Interviewer: The target is an alpha/beta hydrolase fold domain-containing protein from Actinomycetes.

Target sequence: MVAVVGESAGAGLAGALRVRAREQNLPMPAAGVLFSPYADLTLSGASMTTKIAVDPSFTPDAIALRAKDYTGAADPADPLISPVFANLRGLPPLLIQAGSNELLLDDAVRLAARAAADDVPVTLEVTPGVPHLFQAFAPMLDEGEAALSRVTAFLHAAFTLPPRTRTTARPHPDNVEPNG

Starting minibinder: LKVKRLRVKISRDPDGKLKQEIVDEEDIADVDDPIAALQAIFDDGGDYVDDDGNIYFDLYVVSN

Computed backbone of the complex, before any changes:
């Protein structure tokens, strides 16, 4: 069993990898872990304004320049690059982690809300007072180590569960809730 | 835990639409300590834009 892990811009691709895993002859993921996702290239999250004074990693102008590089002539709301606008139904369980002191905070919050609306099992963990990708400081930052410890517990549970294609909940697969 | 990096290329077709494809993979960790395996993700250099404007991101496949 495998899980897909993405950080920042790579975290936005977790949903798409399920389809691409089949195209690239990769195993289907049992779970996804998203660190500080960059999930809305329209930059419409409120934290882009409210967290300017506390984000030590980025300015709004730096984020906007990166978003322009990614979108070029394409629509910034394209769900392949801005998964807050995607249909996430059928994705494996997600764990999303973000710090409260990042411009991208509301990308994480809104992505979790999108996942929940599409009946994806989702856990959102917001750690107060820490910045973008705070897990990178894990040896020196207790919050980072604690966050990674929770990731290991999540992955352990995902790797010990039956494959998602099993029909263990009902005697008949045609009463599966998402595809009714 | 084993950690494999997948490099995803994002390019534009002639209509300007984004296309994503996996273009490389590399094993970056195979260690018993799961926190150490996950920390390898944050030590690894990731995104980059080439001279043609293609963007490269890294995704990670984690397995036991």
């Amino acid at each position: 069993m495998v899980a897909v892990v993405g950080e920042s811009a790579g975290a936005g691709l977790a949903g798409a990898l399920r389809v691409r895993a089949r195209e690239q002859n990769l195993p289907m993921p049992a779970a996804g872990v998203l660190f500080s996702p960059y999930a809305d290239l329209t930059l419409s999250g409120a934290s882009m304004t409210t967290k300017i004074a506390v984000d030590p990693s980025f300015t709004p102008d730096a984020i906007a320049l990166r978003a322009k590089d990614y979108t070029g002539a394409a629509d910034p709301a394209d769900p392949l690059i801005s998964p807050v606008f995607a249909n996430l139904r059928g994705l494996p369980p997600l764990l999303i982690q973000a710090g409260s002191n990042e411009l991208l905070l509301d990308d994480a919050v809104r992505l979790a809300a999108r996942a929940a609306a599409d009946d994806v099992p989702v856990t959102l963990e917001v750690t107060p007072g820490v910045p973008h990708l705070f897990q990178a400081f894990a040896p020196m930052l207790d919050e980072g180590e604690a966050a990674l410890s929770r990731v290991t517990a999540f992955l352990h549970a995902a790797f010990t569960l039956p494959p998602r294609t099993r029909t263990t909940a009902r005697p008949h697969p045609d009463n599966v809730e998402p595809n009714g | 835990l084993k950690v494999k990096r997948l490099r995803v290329k994002i390019s534009r077709d002639p209509d300007g639409k984004l296309k994503q494809e996996i273009v490389d993979e590399e094993d970056i960790a195979d260690v018993d300590d799961p926190i150490a395996a996950l920390q390898a993700i944050f030590d690894d250099g990731g995104d980059y834009v080439d001279d043609d404007g293609n963007i490269y991101f890294d995704l990670y496949v984690v397995s036991n």

Every structure here, and every gain, loss or tie, is computed rather than measured.

What does the binder edit Lys17→Trp do?

Designer: Predicted affinity rises, and this design becomes the incumbent, the one later edits build on. Neither side chain at this second-strand position keeps a lasting hold on the target. Binder Gln39 gains a hydrogen bond to the backbone of target Ala138, but nothing at position 17 explains the gain.

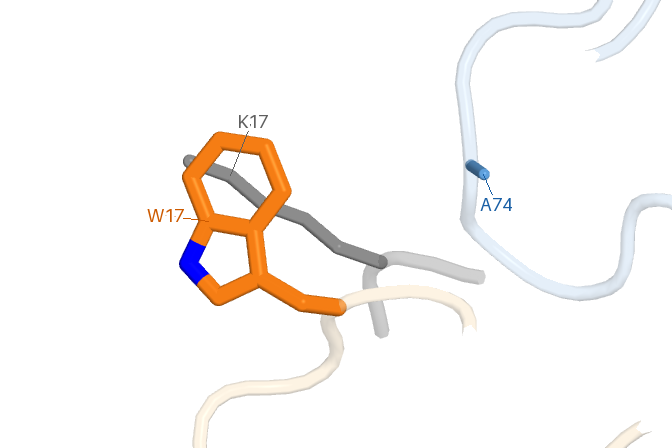
Lys17→Trp near target Ala74, with the old side chain gray, the new one orange and target residues blue. These views use one predicted model apiece and draw its polar contacts as dashes; a bond that most other predictions lack is treated as absent in the text.

Interviewer: And Gln20→Leu, on the same strand?

Designer: The calculation disfavors it, so Gln20 stays. Glutamine hydrogen-bonds to target Arg20 and Tyr70 and touches Leu13. Leucine's side chain cannot form hydrogen bonds and leans on target Leu17 instead, apparently a poor exchange.

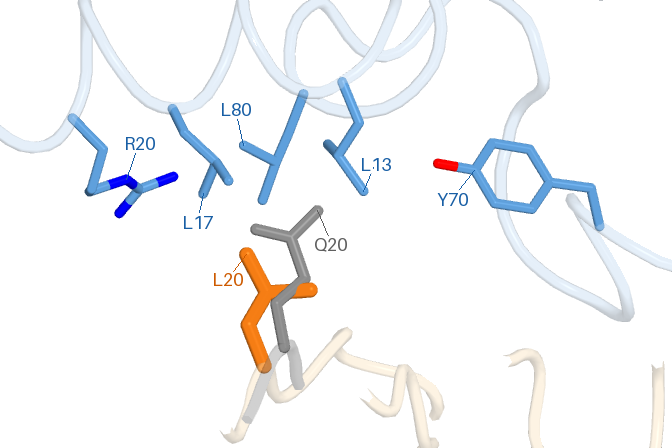
Gln20→Leu with target Leu13, Leu17, Arg20 and Tyr70.

Interviewer: What about Arg12→Lys/Phe57→Ile/Asn64→Pro?

Designer: That design is more likely to bind, by the model, and all three edits are kept. On the first strand, position 12 shifts its hydrogen bonding from the backbone of target Tyr70 and Thr71 to that of Asp69. Fourth-strand Ile57 still meets target Ala9, Leu13 and Tyr70, and terminal Pro64 still meets target Phe159. No single edit can take the credit.

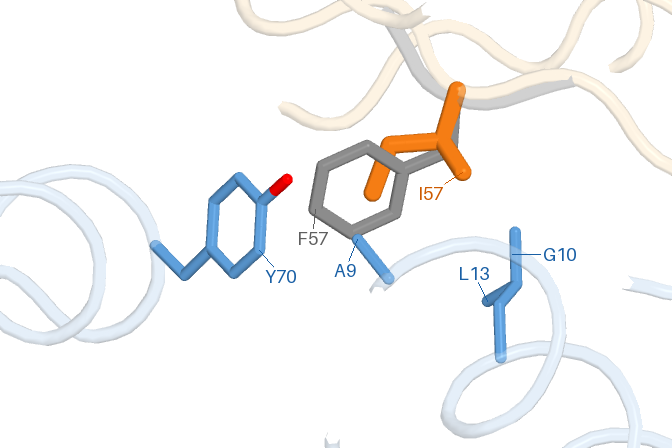
Phe57→Ile among target Ala9, Gly10, Leu13 and Tyr70.

Interviewer: How does Gln39→Glu fare, in the binder's helix?

Designer: Predicted affinity holds about level, and the incumbent stays. Glutamine rests against target Ala138 and Leu148, whereas glutamate only grazes them and Pro139. That contact seems to matter little.

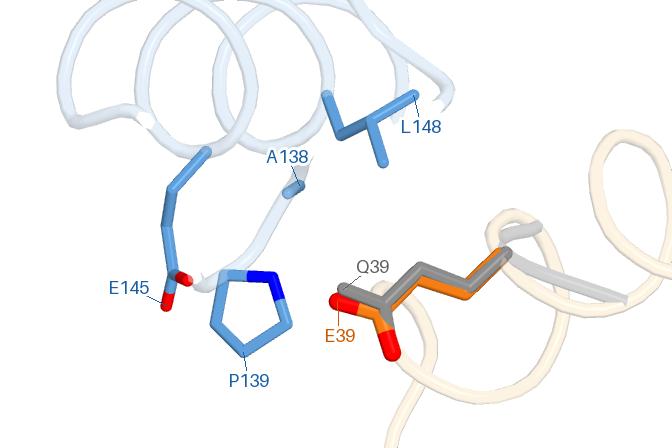
Gln39→Glu beside target Ala138, Pro139 and Leu148.

Interviewer: What comes of Leu38→His/Tyr60→Leu/Val62→Phe?

Designer: Predicted affinity falls sharply, and the edits are dropped. In the helix, His38 keeps target Leu148 but loses Val151. On the fourth strand, positions 60 and 62 keep their backbone hydrogen bonds to target Val5 and Ala3, and Phe62 also reaches target Leu155 and Phe159. However, binder Leu60 and Ile41 no longer nestle against target Val5. A polar histidine on a hydrophobic surface and thinner cover over that valine are both plausible causes.

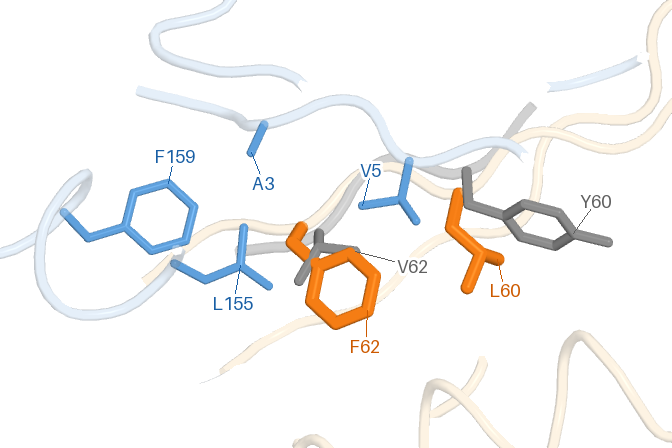
Val62→Phe and Tyr60→Leu with target Ala3, Val5, Leu155 and Phe159.

Interviewer: And Asp27→Pro?

Designer: The calculation has no real preference, so Asp27 remains. This second-strand position has no consistent target contact with either residue. Binder Gln39 picks up a hydrogen bond to the backbone of target Ala136, without evident benefit.

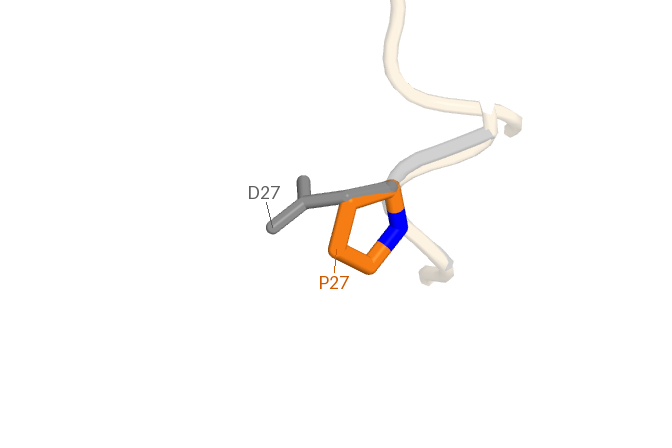
Asp27→Pro, with no target residue near enough to draw.

Interviewer: What happens with Ile57→Val?

Designer: It is about as likely to bind, by the model, and Ile57 is retained. Valine is a carbon shorter yet reaches the same target residues, Ala9, Leu13 and Tyr70. The patch appears to accept either branched hydrophobic side chain.

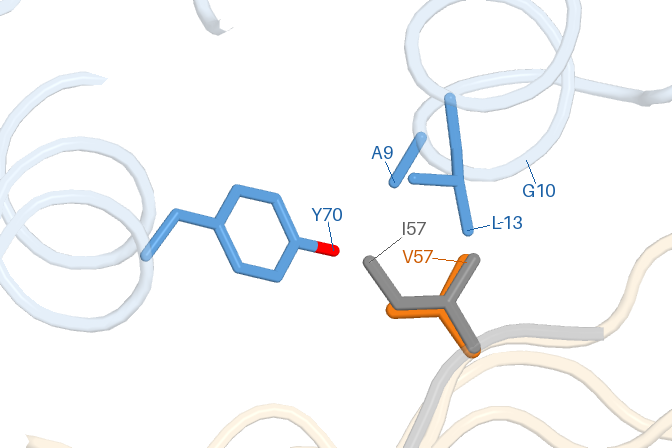
Ile57→Val facing target Ala9, Gly10, Leu13 and Tyr70.

Interviewer: How about Ile35→Trp/Asp47→Trp/Ile55→Tyr?

Designer: This step is disfavored by the calculation and discarded. In the helix, Trp35 spreads beyond target Leu148 and Ser149 to Ala138, Pro139 and Glu145, while binder Leu38 slides off target Leu148. In a loop, Trp47 gives up aspartate's salt bridge to target Arg66 and hydrogen bond to Tyr70. Fourth-strand Tyr55 hydrogen-bonds to target Asp69 but leaves Tyr70. The added bulk may not repay what it displaces.

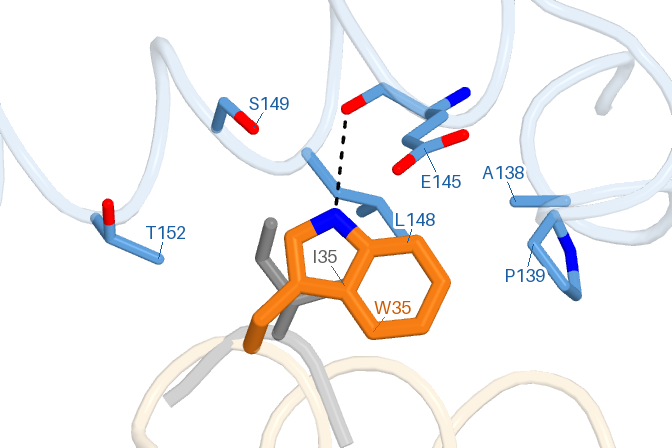
Ile35→Trp with target Ala138, Pro139, Glu145, Leu148 and Ser149.

Interviewer: What does Leu1→Pro/Lys12→Glu/Leu59→Glu give?

Designer: A design less likely to bind, by the model, so the incumbent stands. Fourth-strand Leu59 lies against target Gly10, Leu13 and Ala14. Glutamate keeps only Ala14 of these and forms a salt bridge with target Arg18. Glu12 moves its hydrogen bond to the backbone of target Ala73, Pro1 loses a faint contact, and binder Gln20 lets go of target Arg20. Charge on a nonpolar patch could be the cost, though this step doesn't isolate it.

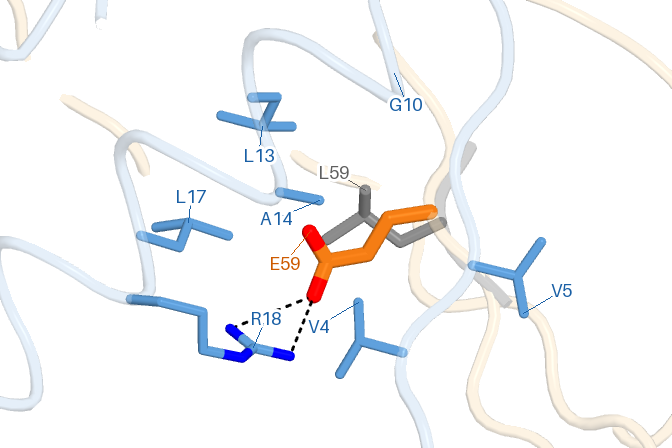
Leu59→Glu among target Gly10, Leu13, Ala14 and Arg18.

Interviewer: And Lys12→His/Ile35→Met/Val61→Phe?

Designer: The calculation favors them, making this the new incumbent. His12 hydrogen-bonds to the backbone of target Tyr70 instead of Asp69, and touches Gly72. Met35 keeps target Leu148 and Ser149 and adds Glu145 and Thr152, perhaps because its flexible chain can follow the target helix. Fourth-strand Phe61 meets target Val4 in place of Val2. Any of these could contribute.

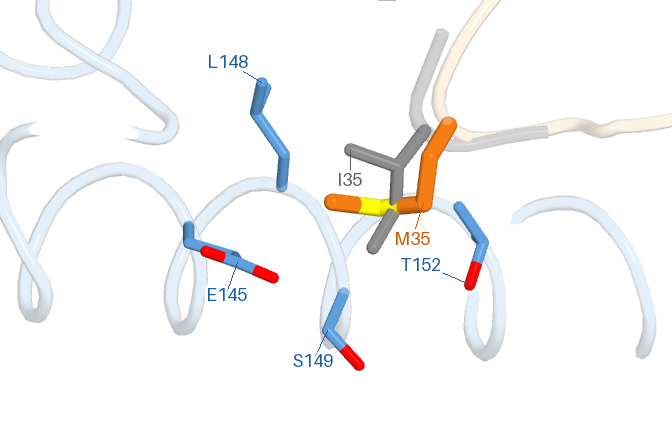
Ile35→Met alongside target Glu145, Leu148, Ser149 and Thr152.

Interviewer: What is the effect of Leu38→Pro?

Designer: Predicted affinity falls, so Leu38 stays. Proline keeps target Leu148 but loses Val151, as histidine does, and binder Met35 parts from target Thr152. Leucine's nonpolar reach probably matters here. Proline also lacks the backbone hydrogen that holds a helix together and may distort it.

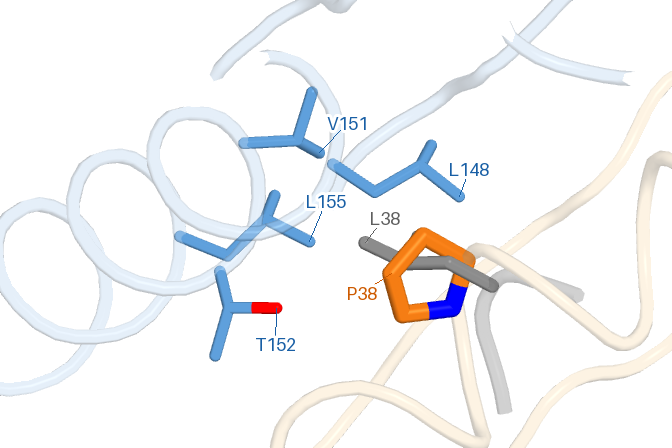
Leu38→Pro opposite target Leu148, Val151, Thr152 and Leu155.

Interviewer: How does Leu1→Val/Pro34→Thr/Val62→Met compare?

Designer: It roughly ties with the incumbent in predicted affinity and isn't adopted. In the helix, Thr34 keeps target Thr152 and adds a hydrogen bond to His156, while Met62 extends to target Leu155. Meanwhile, Val1 loses target Phe159 and binder Met35 loses target Glu145. Gains and losses may cancel.

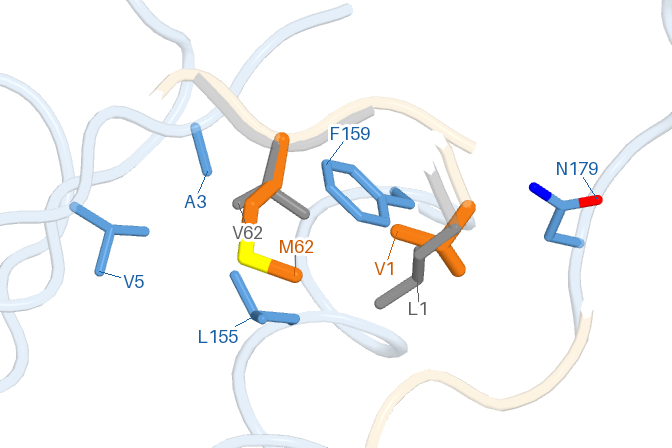
Val62→Met and Leu1→Val with target Ala3, Val5, Leu155 and Phe159.

Interviewer: What about Ile10→Ser/Gln20→Ser/Tyr60→Phe?

Designer: By the model, binding becomes less likely, and none is kept. First-strand Ser10 only brushes target Tyr70, where isoleucine sits firmly. Ser20 loses the hydrogen bonds to target Arg20 and Tyr70, and binder His12 and Leu18 also release that tyrosine. Phe60 preserves the contacts with target Val5, so suspicion falls on the short serines, consistent with Gln20→Leu.

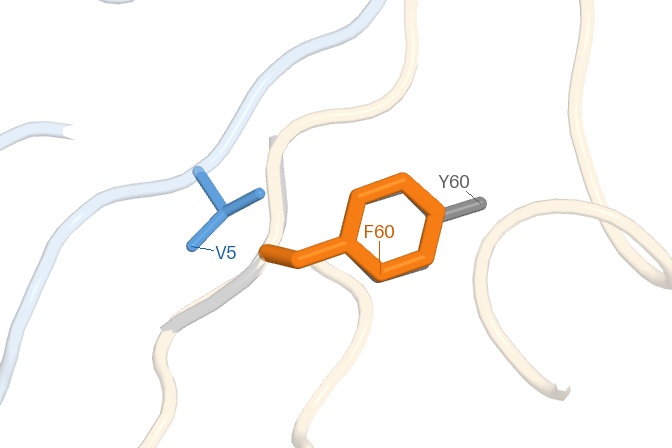
Tyr60→Phe next to target Val5.

Interviewer: And Ile41→Phe/Ile57→Phe/Tyr60→Ile?

Designer: The combination is disfavored by the calculation and set aside. All three positions keep their partners, with Phe41 in the helix adding target Phe35 and Phe57 adding target Gly10. Yet binder Gln20 loses its bond to target Tyr70, and binder Pro34 and Met35 leave target Thr152 and Leu148, respectively. The new rings might nudge the binder out of position.

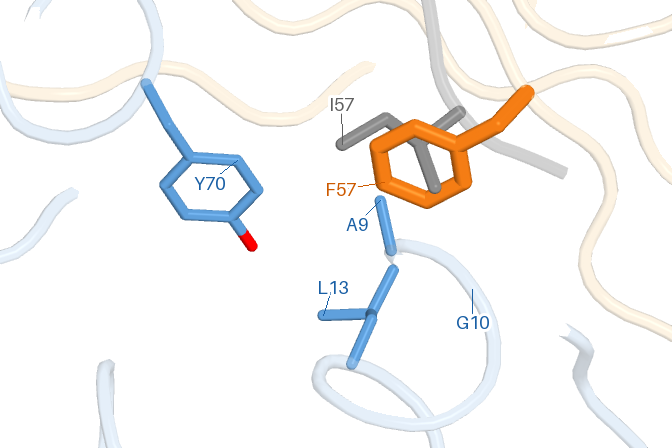
Ile57→Phe against target Ala9, Gly10, Leu13 and Tyr70.

Interviewer: What follows from Leu1→Val/Asp47→Glu/Val62→Glu?

Designer: Little change in predicted affinity, so the incumbent continues. Glu47 preserves the salt bridge with target Arg66, and Val1 again loses target Phe159. Glu62 gives up target Val5 but retains the backbone bond to Ala3, suggesting that its backbone matters more than its side chain.

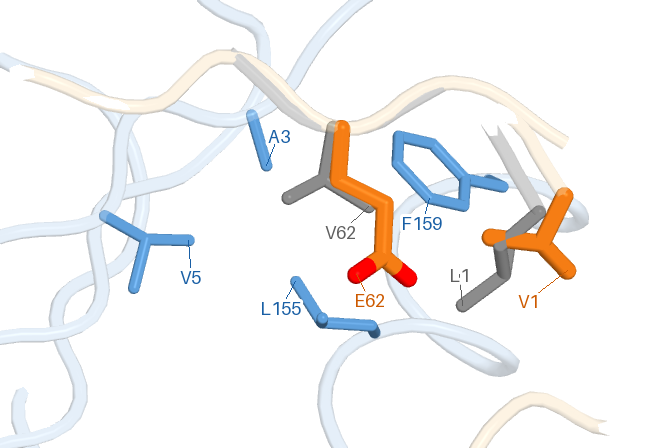
Val62→Glu and Leu1→Val with target Ala3, Val5, Leu155 and Phe159.

Interviewer: How does Phe42→Ile do?

Designer: It is neither favored nor disfavored by the calculation, and Phe42 remains. From the helix, isoleucine still touches target Phe35, Gln135 and Ala136 and adds Leu148, while binder Val62 slips off target Val5. An aromatic ring seems optional here.

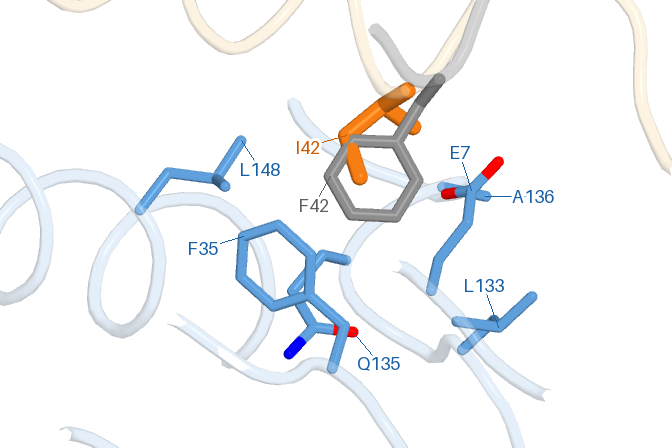
Phe42→Ile among target Phe35, Gln135, Ala136 and Leu148.

Interviewer: Which design is best overall?

Designer: The one carrying Arg12→His/Lys17→Trp/Ile35→Met/Phe57→Ile/Val61→Phe/Asn64→Pro relative to the start. Its predicted affinity is far higher, and its interface is modelled with confidence.

Final sequence: LKVKRLRVKISHDPDGWLKQEIVDEEDIADVDDPMAALQAIFDDGGDYVDDDGNIYIDLYFVSP

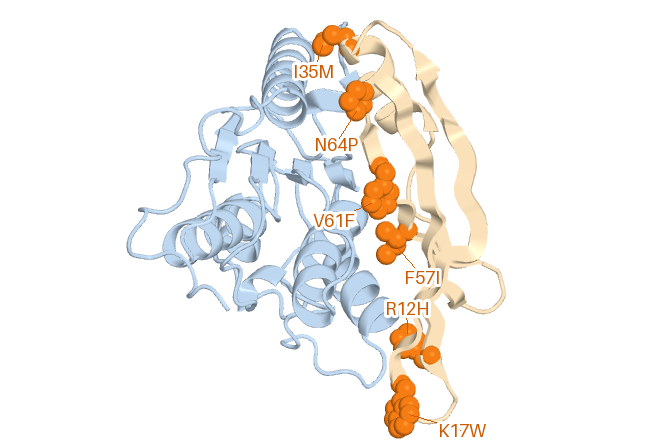
The final complex, with the target pale blue, the binder pale orange and side chains that differ from the start as orange spheres.

Interviewer: So what does this target want from a binder?

Designer: The predictions favor a strand whose positions 60 and 62 pair with the backbone of target Val5 and Ala3. Beside it, they favor hydrophobic residues around target Leu13: isoleucine or valine at 57, and leucine at 59. On the binder's helix, they favor Leu38 against target Leu148 and Val151, with phenylalanine or isoleucine at 42. The polar anchors appear to be Gln20, bonding to target Arg20 and Tyr70, and an acid at 47 facing target Arg66.

Binder His12, Met35 and Phe61 are favored as a group, and Trp17 alone, for unclear reasons. The predictions argue against proline at 38 and against removing Gln20's hydrogen bonds. Less certainly, since those edits come in groups, they discourage histidine at 38, glutamate at 59, a nonaromatic residue at 60, and bulky rings that add contacts while dislodging others.